User: The target is a WXG100 family type VII secretion target from Xylanimonas.

Target sequence: MSGKLGMNVGDVRKLGKSLKADADELDRVVRDITRTLNKTYWEGKDAQRFRNEWQGAHTKALKQVASALDTAGETARTNAEQQDQASN

Starting minibinder: MTFSDKLSSVLEKFLKIAQKVQEADDEDDLEELEEEMDDAQDELPDLEDDADNKFQKKLIDVLKDAARSLKMLIEWLKDKKPRDEDEEDEE

This is the structural model for those sequences.
Amino acid sequence: MSGKLGMNVGDVRKLGKSLKADADELDRVVRDITRTLNKTYWEGKDAQRFRNEWQGAHTKALKQVASALDTAGETARTNAEQQDQASN
Amino acid sequence: MTFSDKLSSVLEKFLKIAQKVQEADDEDDLEELEEEMDDAQDELPDLEDDADNKFQKKLIDVLKDAARSLKMLIEWLKDKKPRDEDEEDEE
């Protein structure tokens, strides 16, 4: 038997909310790191390299991940709603 | 490998997984995504070890939470089978 069948529609709705919360928290952490890099002394090769990659590739990727997590949360919500309506 | 290099690797996997879970239509697709999620989760401890400050560590904590949530979504989608293409008709 699968413990997975123990997840009811309500649990999946909570999962959707958790995914959206993860997306929001990711956006917040991105802002916090960006602010810290701008305020922190950033002399030295390693600090400059991280700042450059953060401002370019990392921030872009994290925003895309956050967006995708938000959409995955909506997918969970929609699936839960469809299951509830189907009653099957 | 630096924190940045490891972060790039992990984010590439997260992005692939989070985008593909929206598109996955069958169990084979979902199993592939589950394997990729496991790979990404396995990289997170190394990334955490390289983190230099509380914000980088917080980032990794969020990624750990997101990985767990994505994996649960993948499992739900695997269990949510479209009805009844079922085995009963098999010979």

All structures and binding effects discussed here are computed predictions, not measurements.

What happens with S to F at position 4, L to V at position 11 and A to L at position 66 of the binder?

Reply: Predicted affinity falls sharply, so the starting design remains the template. There, binder S4 touches target E53, binder L11 meets target A61 and L62, and binder A66 faces target D22 and L69. The variant cannot be placed reliably, leaving its contacts unknown.

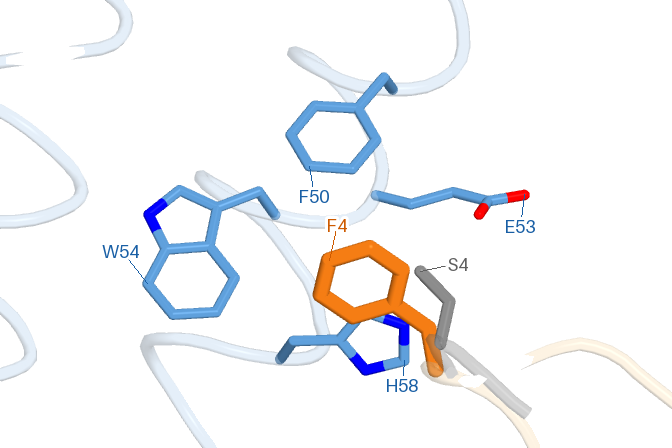
S to F at binder position 4, with the old side chain gray, the new one orange, and target F50, E53, W54 and H58 blue. Here and below, any dashes link polar atoms that lie close in one sampled model; only those that persist from model to model count as bonds in the text.

User: What about S to M at position 4, L to Y at 11 and A to R at 66?

Reply: This underperforms badly in silico. Binder M4 and Y11 reach target H58, and binder R66 forms a salt bridge with target D22. However, binder F3, F14 and L59 lose target F50, V65 and L62, respectively. The bulkier side chains may disturb hydrophobic packing elsewhere.

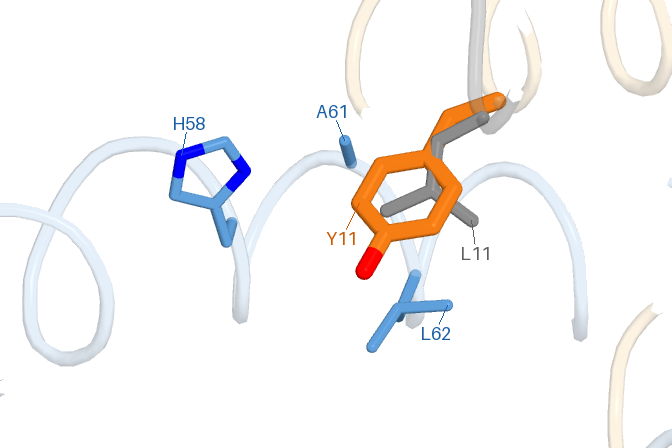
L to Y at binder position 11, beside target H58, A61 and L62.

User: And L to Q at position 15 with Q to H at 22?

Reply: Predicted affinity is about unchanged, and the template stays. Binder Q15 hydrogen-bonds to target Q64 but gives up target V65, while binder H22 keeps target T71 and bonds to target T75. The polar gains may just offset lost packing.

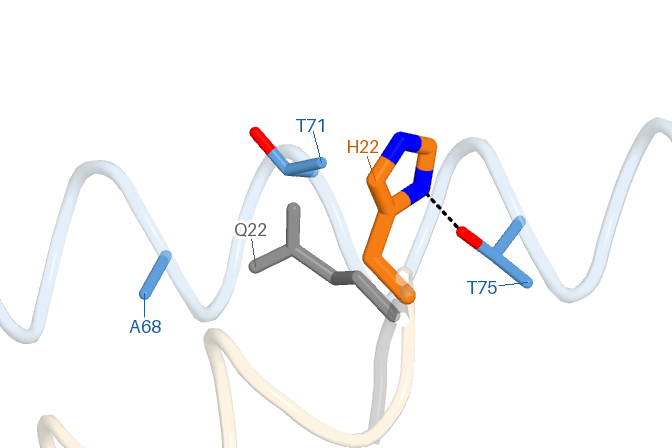
Q to H at binder position 22, near target A68, T71 and T75.

User: How about V to L at position 62, A to Y at 66 and M to W at 72?

Reply: Predicted affinity falls steeply, with no dependable binding arrangement. In the template these helix 3 residues meet, in order, target E25 and L26, D22 and L69, and M7 and L15. Enlarging them together may overcrowd that face.

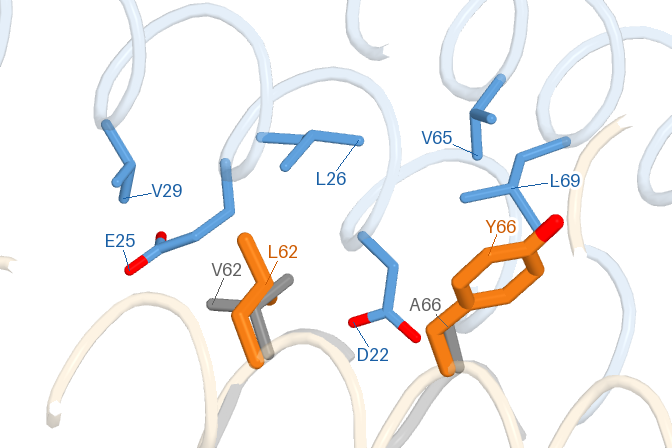
V to L at binder position 62 and A to Y at 66, with target D22, E25, L26 and L69.

User: What comes of N to K at position 53, A to S at 66 and W to Y at 76?

Reply: The variant outperforms in silico and becomes the template. Binder loop residue K53 rests against target W42, where asparagine has no steady partner. Binder S66 keeps alanine's contacts. Binder Y76 retains target M7 and V12, adds target N79 and hydrogen-bonds to target Q83, plausibly suiting a partly polar patch. The substitutions' individual contributions cannot be separated.

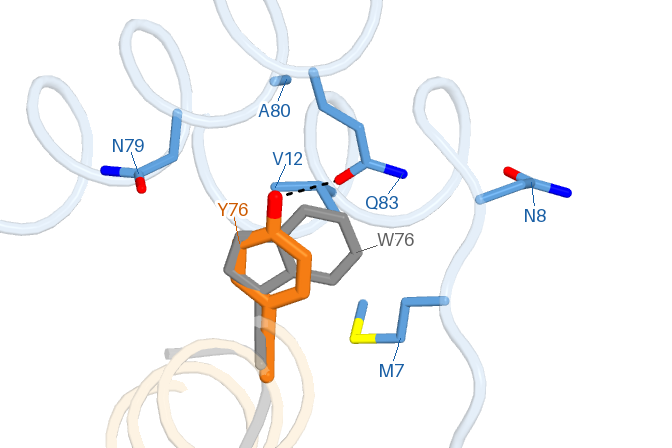
W to Y at binder position 76, among target M7, V12, N79 and Q83.

User: What about F to L at position 3 and L to I at 73?

Reply: There is a large fall in predicted affinity. Binder L3 only grazes target F50, which phenylalanine lies against. Binder I73 keeps target L15, L19 and A76 but loses target A72. Both substitutions stay hydrophobic, suggesting that shape matters too.

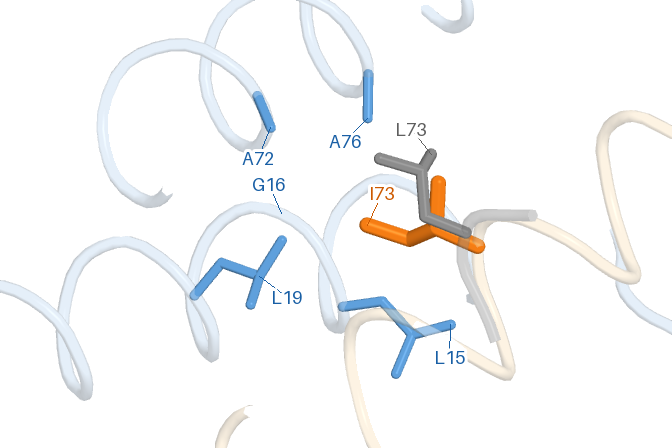
L to I at binder position 73, with target L15, L19, A72 and A76.

User: And K to P at position 53 with L to Y at 59?

Reply: It roughly ties in silico, so neither is kept. Binder P53 lets go of target W42, while binder Y59 retains target V29, I33 and L62 and adds target W54. This hydrophobic patch seems to have room for a ring, though a gain and a loss could be cancelling.

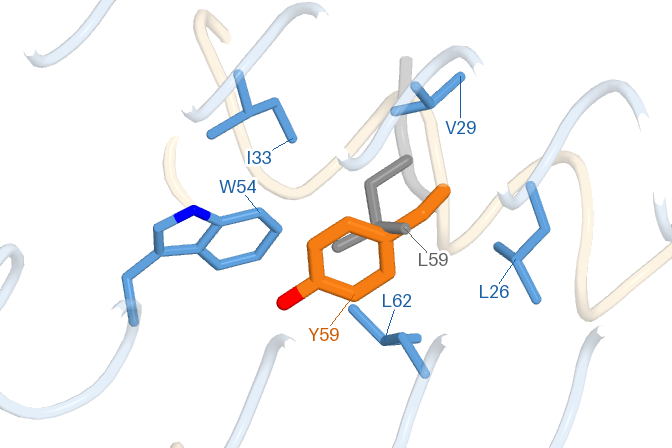
L to Y at binder position 59, among target V29, I33, W54 and L62.

User: How do F to K at position 3, F to I at 55 and L to N at 70 fare?

Reply: Predicted affinity falls far below the template's, and the binder shifts. Binder K3 loses target F50, binder I55 loses target W42 and F50, and binder N70 only brushes leucine's partners, target L19 and L69. Reduced aromatic and hydrophobic packing is a likely cause.

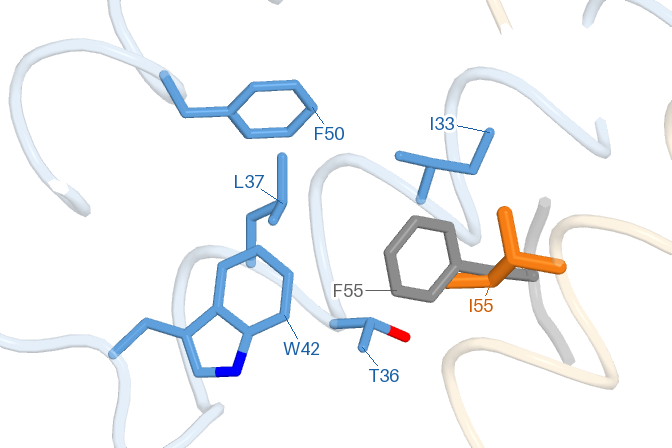
F to I at binder position 55, with target I33, T36, W42 and F50.

User: What about Q to I at position 56 and S to I at 66?

Reply: The pair underperforms in silico. Binder I56 settles against target F50, which glutamine hardly reaches, and binder I66 adds target L26, but binder L73 loses target A72. The contacts do not clearly explain the decline; a larger nonpolar group may sit poorly beside charged target D22.

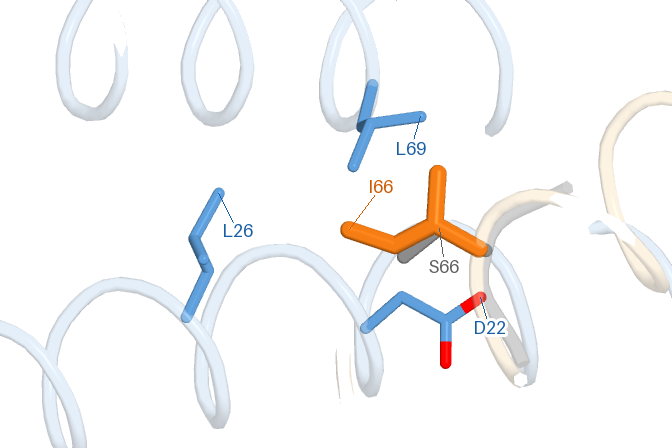
S to I at binder position 66, beside target D22, L26 and L69.

User: And F to H at position 14, A to I at 18 and F to I at 55?

Reply: Predicted affinity falls heavily. Binder I18 extends from target A68 to L69, but binder H14 loses target V65, and binder I55 again loses target W42 and F50. Removing the phenylalanines probably costs more than the added packing returns.

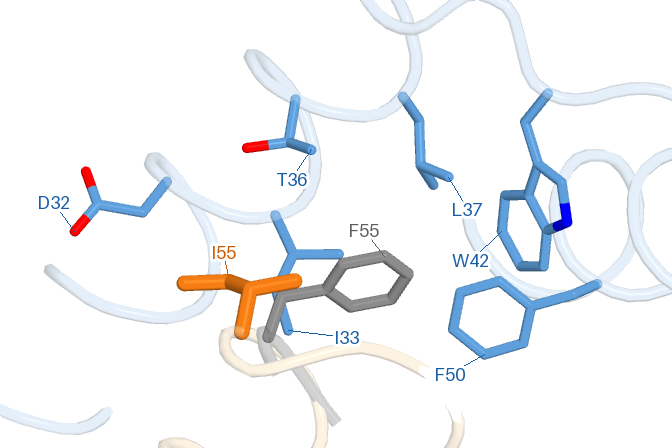
F to I at binder position 55, near target D32, I33, T36, W42 and F50.

User: What happens with F to Y at position 3, L to P at 70 and Y to L at 76?

Reply: This underperforms by a wide margin in silico, yielding no trustworthy complex. Proline may disrupt helix 3 where binder L70 meets target L19 and L69, and binder L76 lacks the hydroxyl to bond with target Q83. The effect of binder Y3 on the contact with target F50 is unknown.

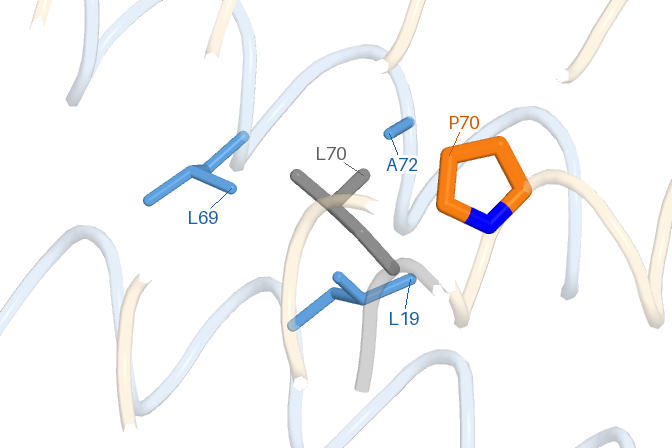
L to P at binder position 70, overlaid on the template's pose beside target L19, L69 and A72.

User: How about L to V at position 11 and L to R at 59?

Reply: Predicted affinity falls drastically, and the binder's placement is uncertain. In the template, binder L11 touches target A61, L62 and V65, and binder L59 sits among target V29, I33 and L62. Valine may fit less well, and arginine would bring a charge into a hydrophobic patch.

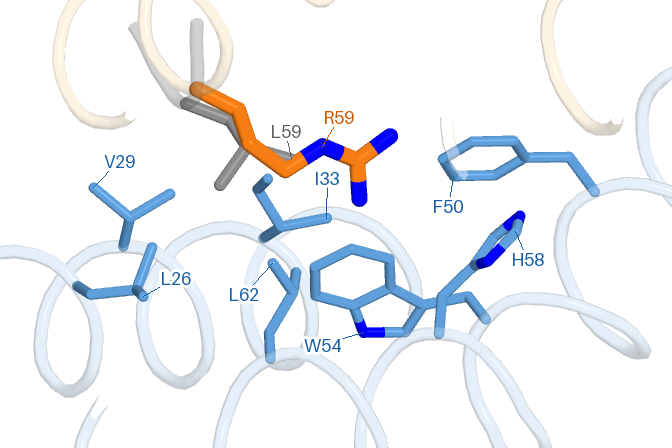
L to R at binder position 59, among target V29, I33, W54 and L62.

User: And D to R at position 5 with Y to F at 76?

Reply: Predicted affinity falls. Binder position 5 has no steady target contact either way. Binder F76 keeps tyrosine's neighbors but loses the hydrogen bond to target Q83. That points to the hydroxyl, although the charge reversal could also contribute.

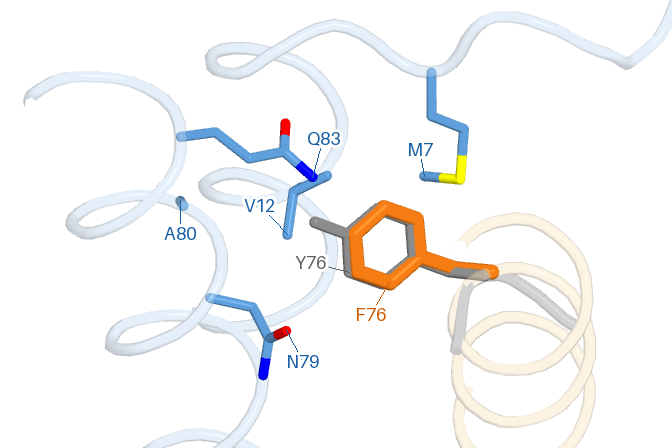
Y to F at binder position 76, with target M7, V12, N79 and Q83.

User: What about T to N at position 2 and S to A at 9?

Reply: Predicted affinity holds about level, leaving the template in place. Binder N2 touches target R49 as threonine does, and binder position 9 remains without a steady partner. Binder S4 loses its hydrogen bond to target H58 while binder Q56 gains target F50, with little net effect.

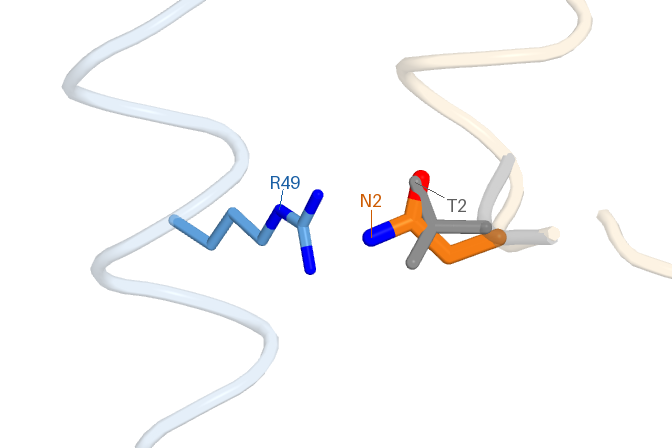
T to N at binder position 2, beside target R49.

User: How do S to T at position 4 and V to M at 21 fare?

Reply: Predicted affinity rises, and this becomes the template. Binder T4 keeps serine's neighbors, target E53 and H58, with a backbone hydrogen bond to the latter, and adds target R49 and F50. Binder S8 and L11 also engage target H58. Binder M21, like valine, only skims target A72. Threonine's extra methyl may seat helix 1 better, though methionine's share is not isolated.

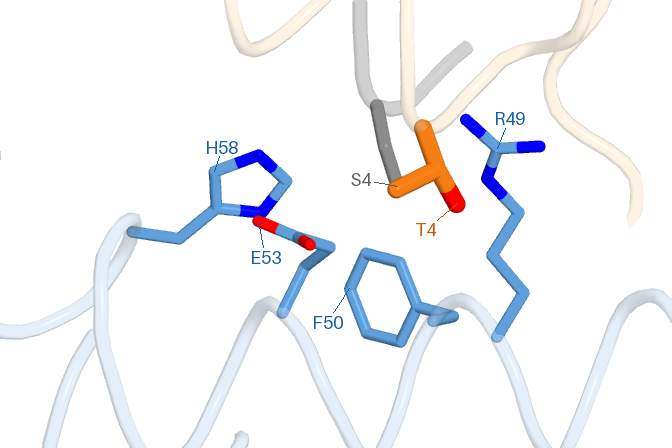
S to T at binder position 4, among target R49, F50, E53 and H58.

User: What comes of T to S at position 4, K to R at 58 and V to I at 62?

Reply: The variant underperforms in silico. Binder R58 adds a salt bridge to target D32, and binder I62 adds target D22. Yet binder S4 scarcely reaches threonine's partners, and binder S8 and L11 lose target H58. This fits a useful role for the methyl without proving it.

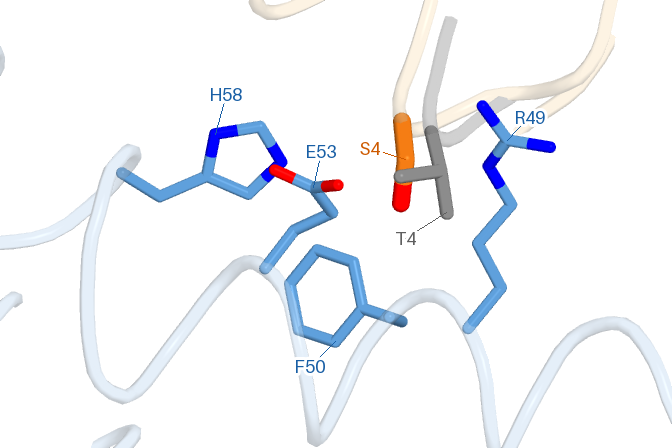
T to S at binder position 4, with target R49, F50, E53 and H58.

User: And L to A at position 11 with V to I at 62?

Reply: A steep fall in predicted affinity follows. Binder I62 keeps target E25 and L26, but binder A11 retains only target A61, losing target H58 and L62. The binder shifts, separating its F3 from target F50 and its D5 from target R49. Leucine probably helps hold helix 1 in place.

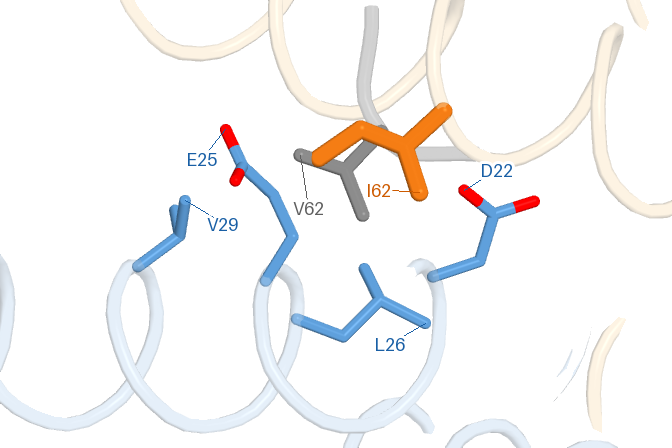
V to I at binder position 62, near target D22, E25, L26 and V29.

User: Which design is best overall?

Reply: The best carries S to T at position 4, V to M at 21, N to K at 53, A to S at 66 and W to Y at 76. It far outperforms the starting design in silico, with a confidently predicted interface.

Final sequence: MTFTDKLSSVLEKFLKIAQKMQEADDEDDLEELEEEMDDAQDELPDLEDDADKKFQKKLIDVLKDSARSLKMLIEYLKDKKPRDEDEEDEE

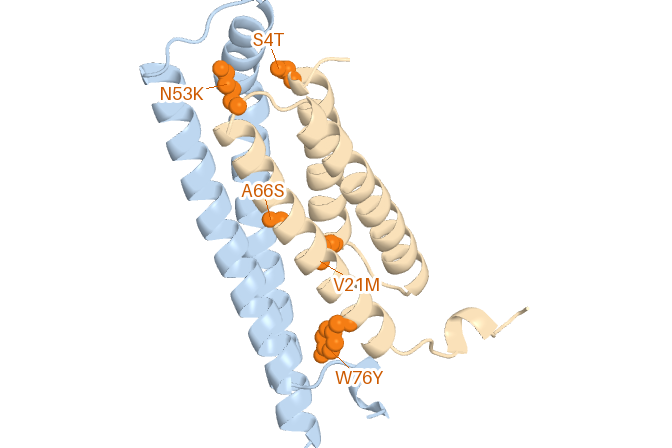
The final complex, with the target pale blue, the binder pale orange and side chains that differ from the start as orange spheres.

User: What does this target want from a binder?

Reply: The predictions favor two helices presenting a closely fitted hydrophobic face, though combined substitutions make each position's role an inference. On binder helix 1, they favor phenylalanines at 3 and 14, against target F50 and V65, and leucine at 11, against target H58, A61 and L62. On binder helix 3, they favor F55 by target W42 and F50, leucine or tyrosine at binder position 59, and binder L70 and L73 around target L19.

Favored polar residues include binder T4 near target H58 and binder Y76 bonding to target Q83, with a small residue such as serine at binder position 66. Binder D5 and K58 supply modelled salt bridges to target R49 and E25.

The predictions disfavor bulk at binder positions 4 and 66, resizing binder L11, replacing the interface phenylalanines, a charge at binder position 59, and asparagine or proline at binder position 70. Above all, they favor keeping the hydrophobic fit intact over adding contacts at its expense.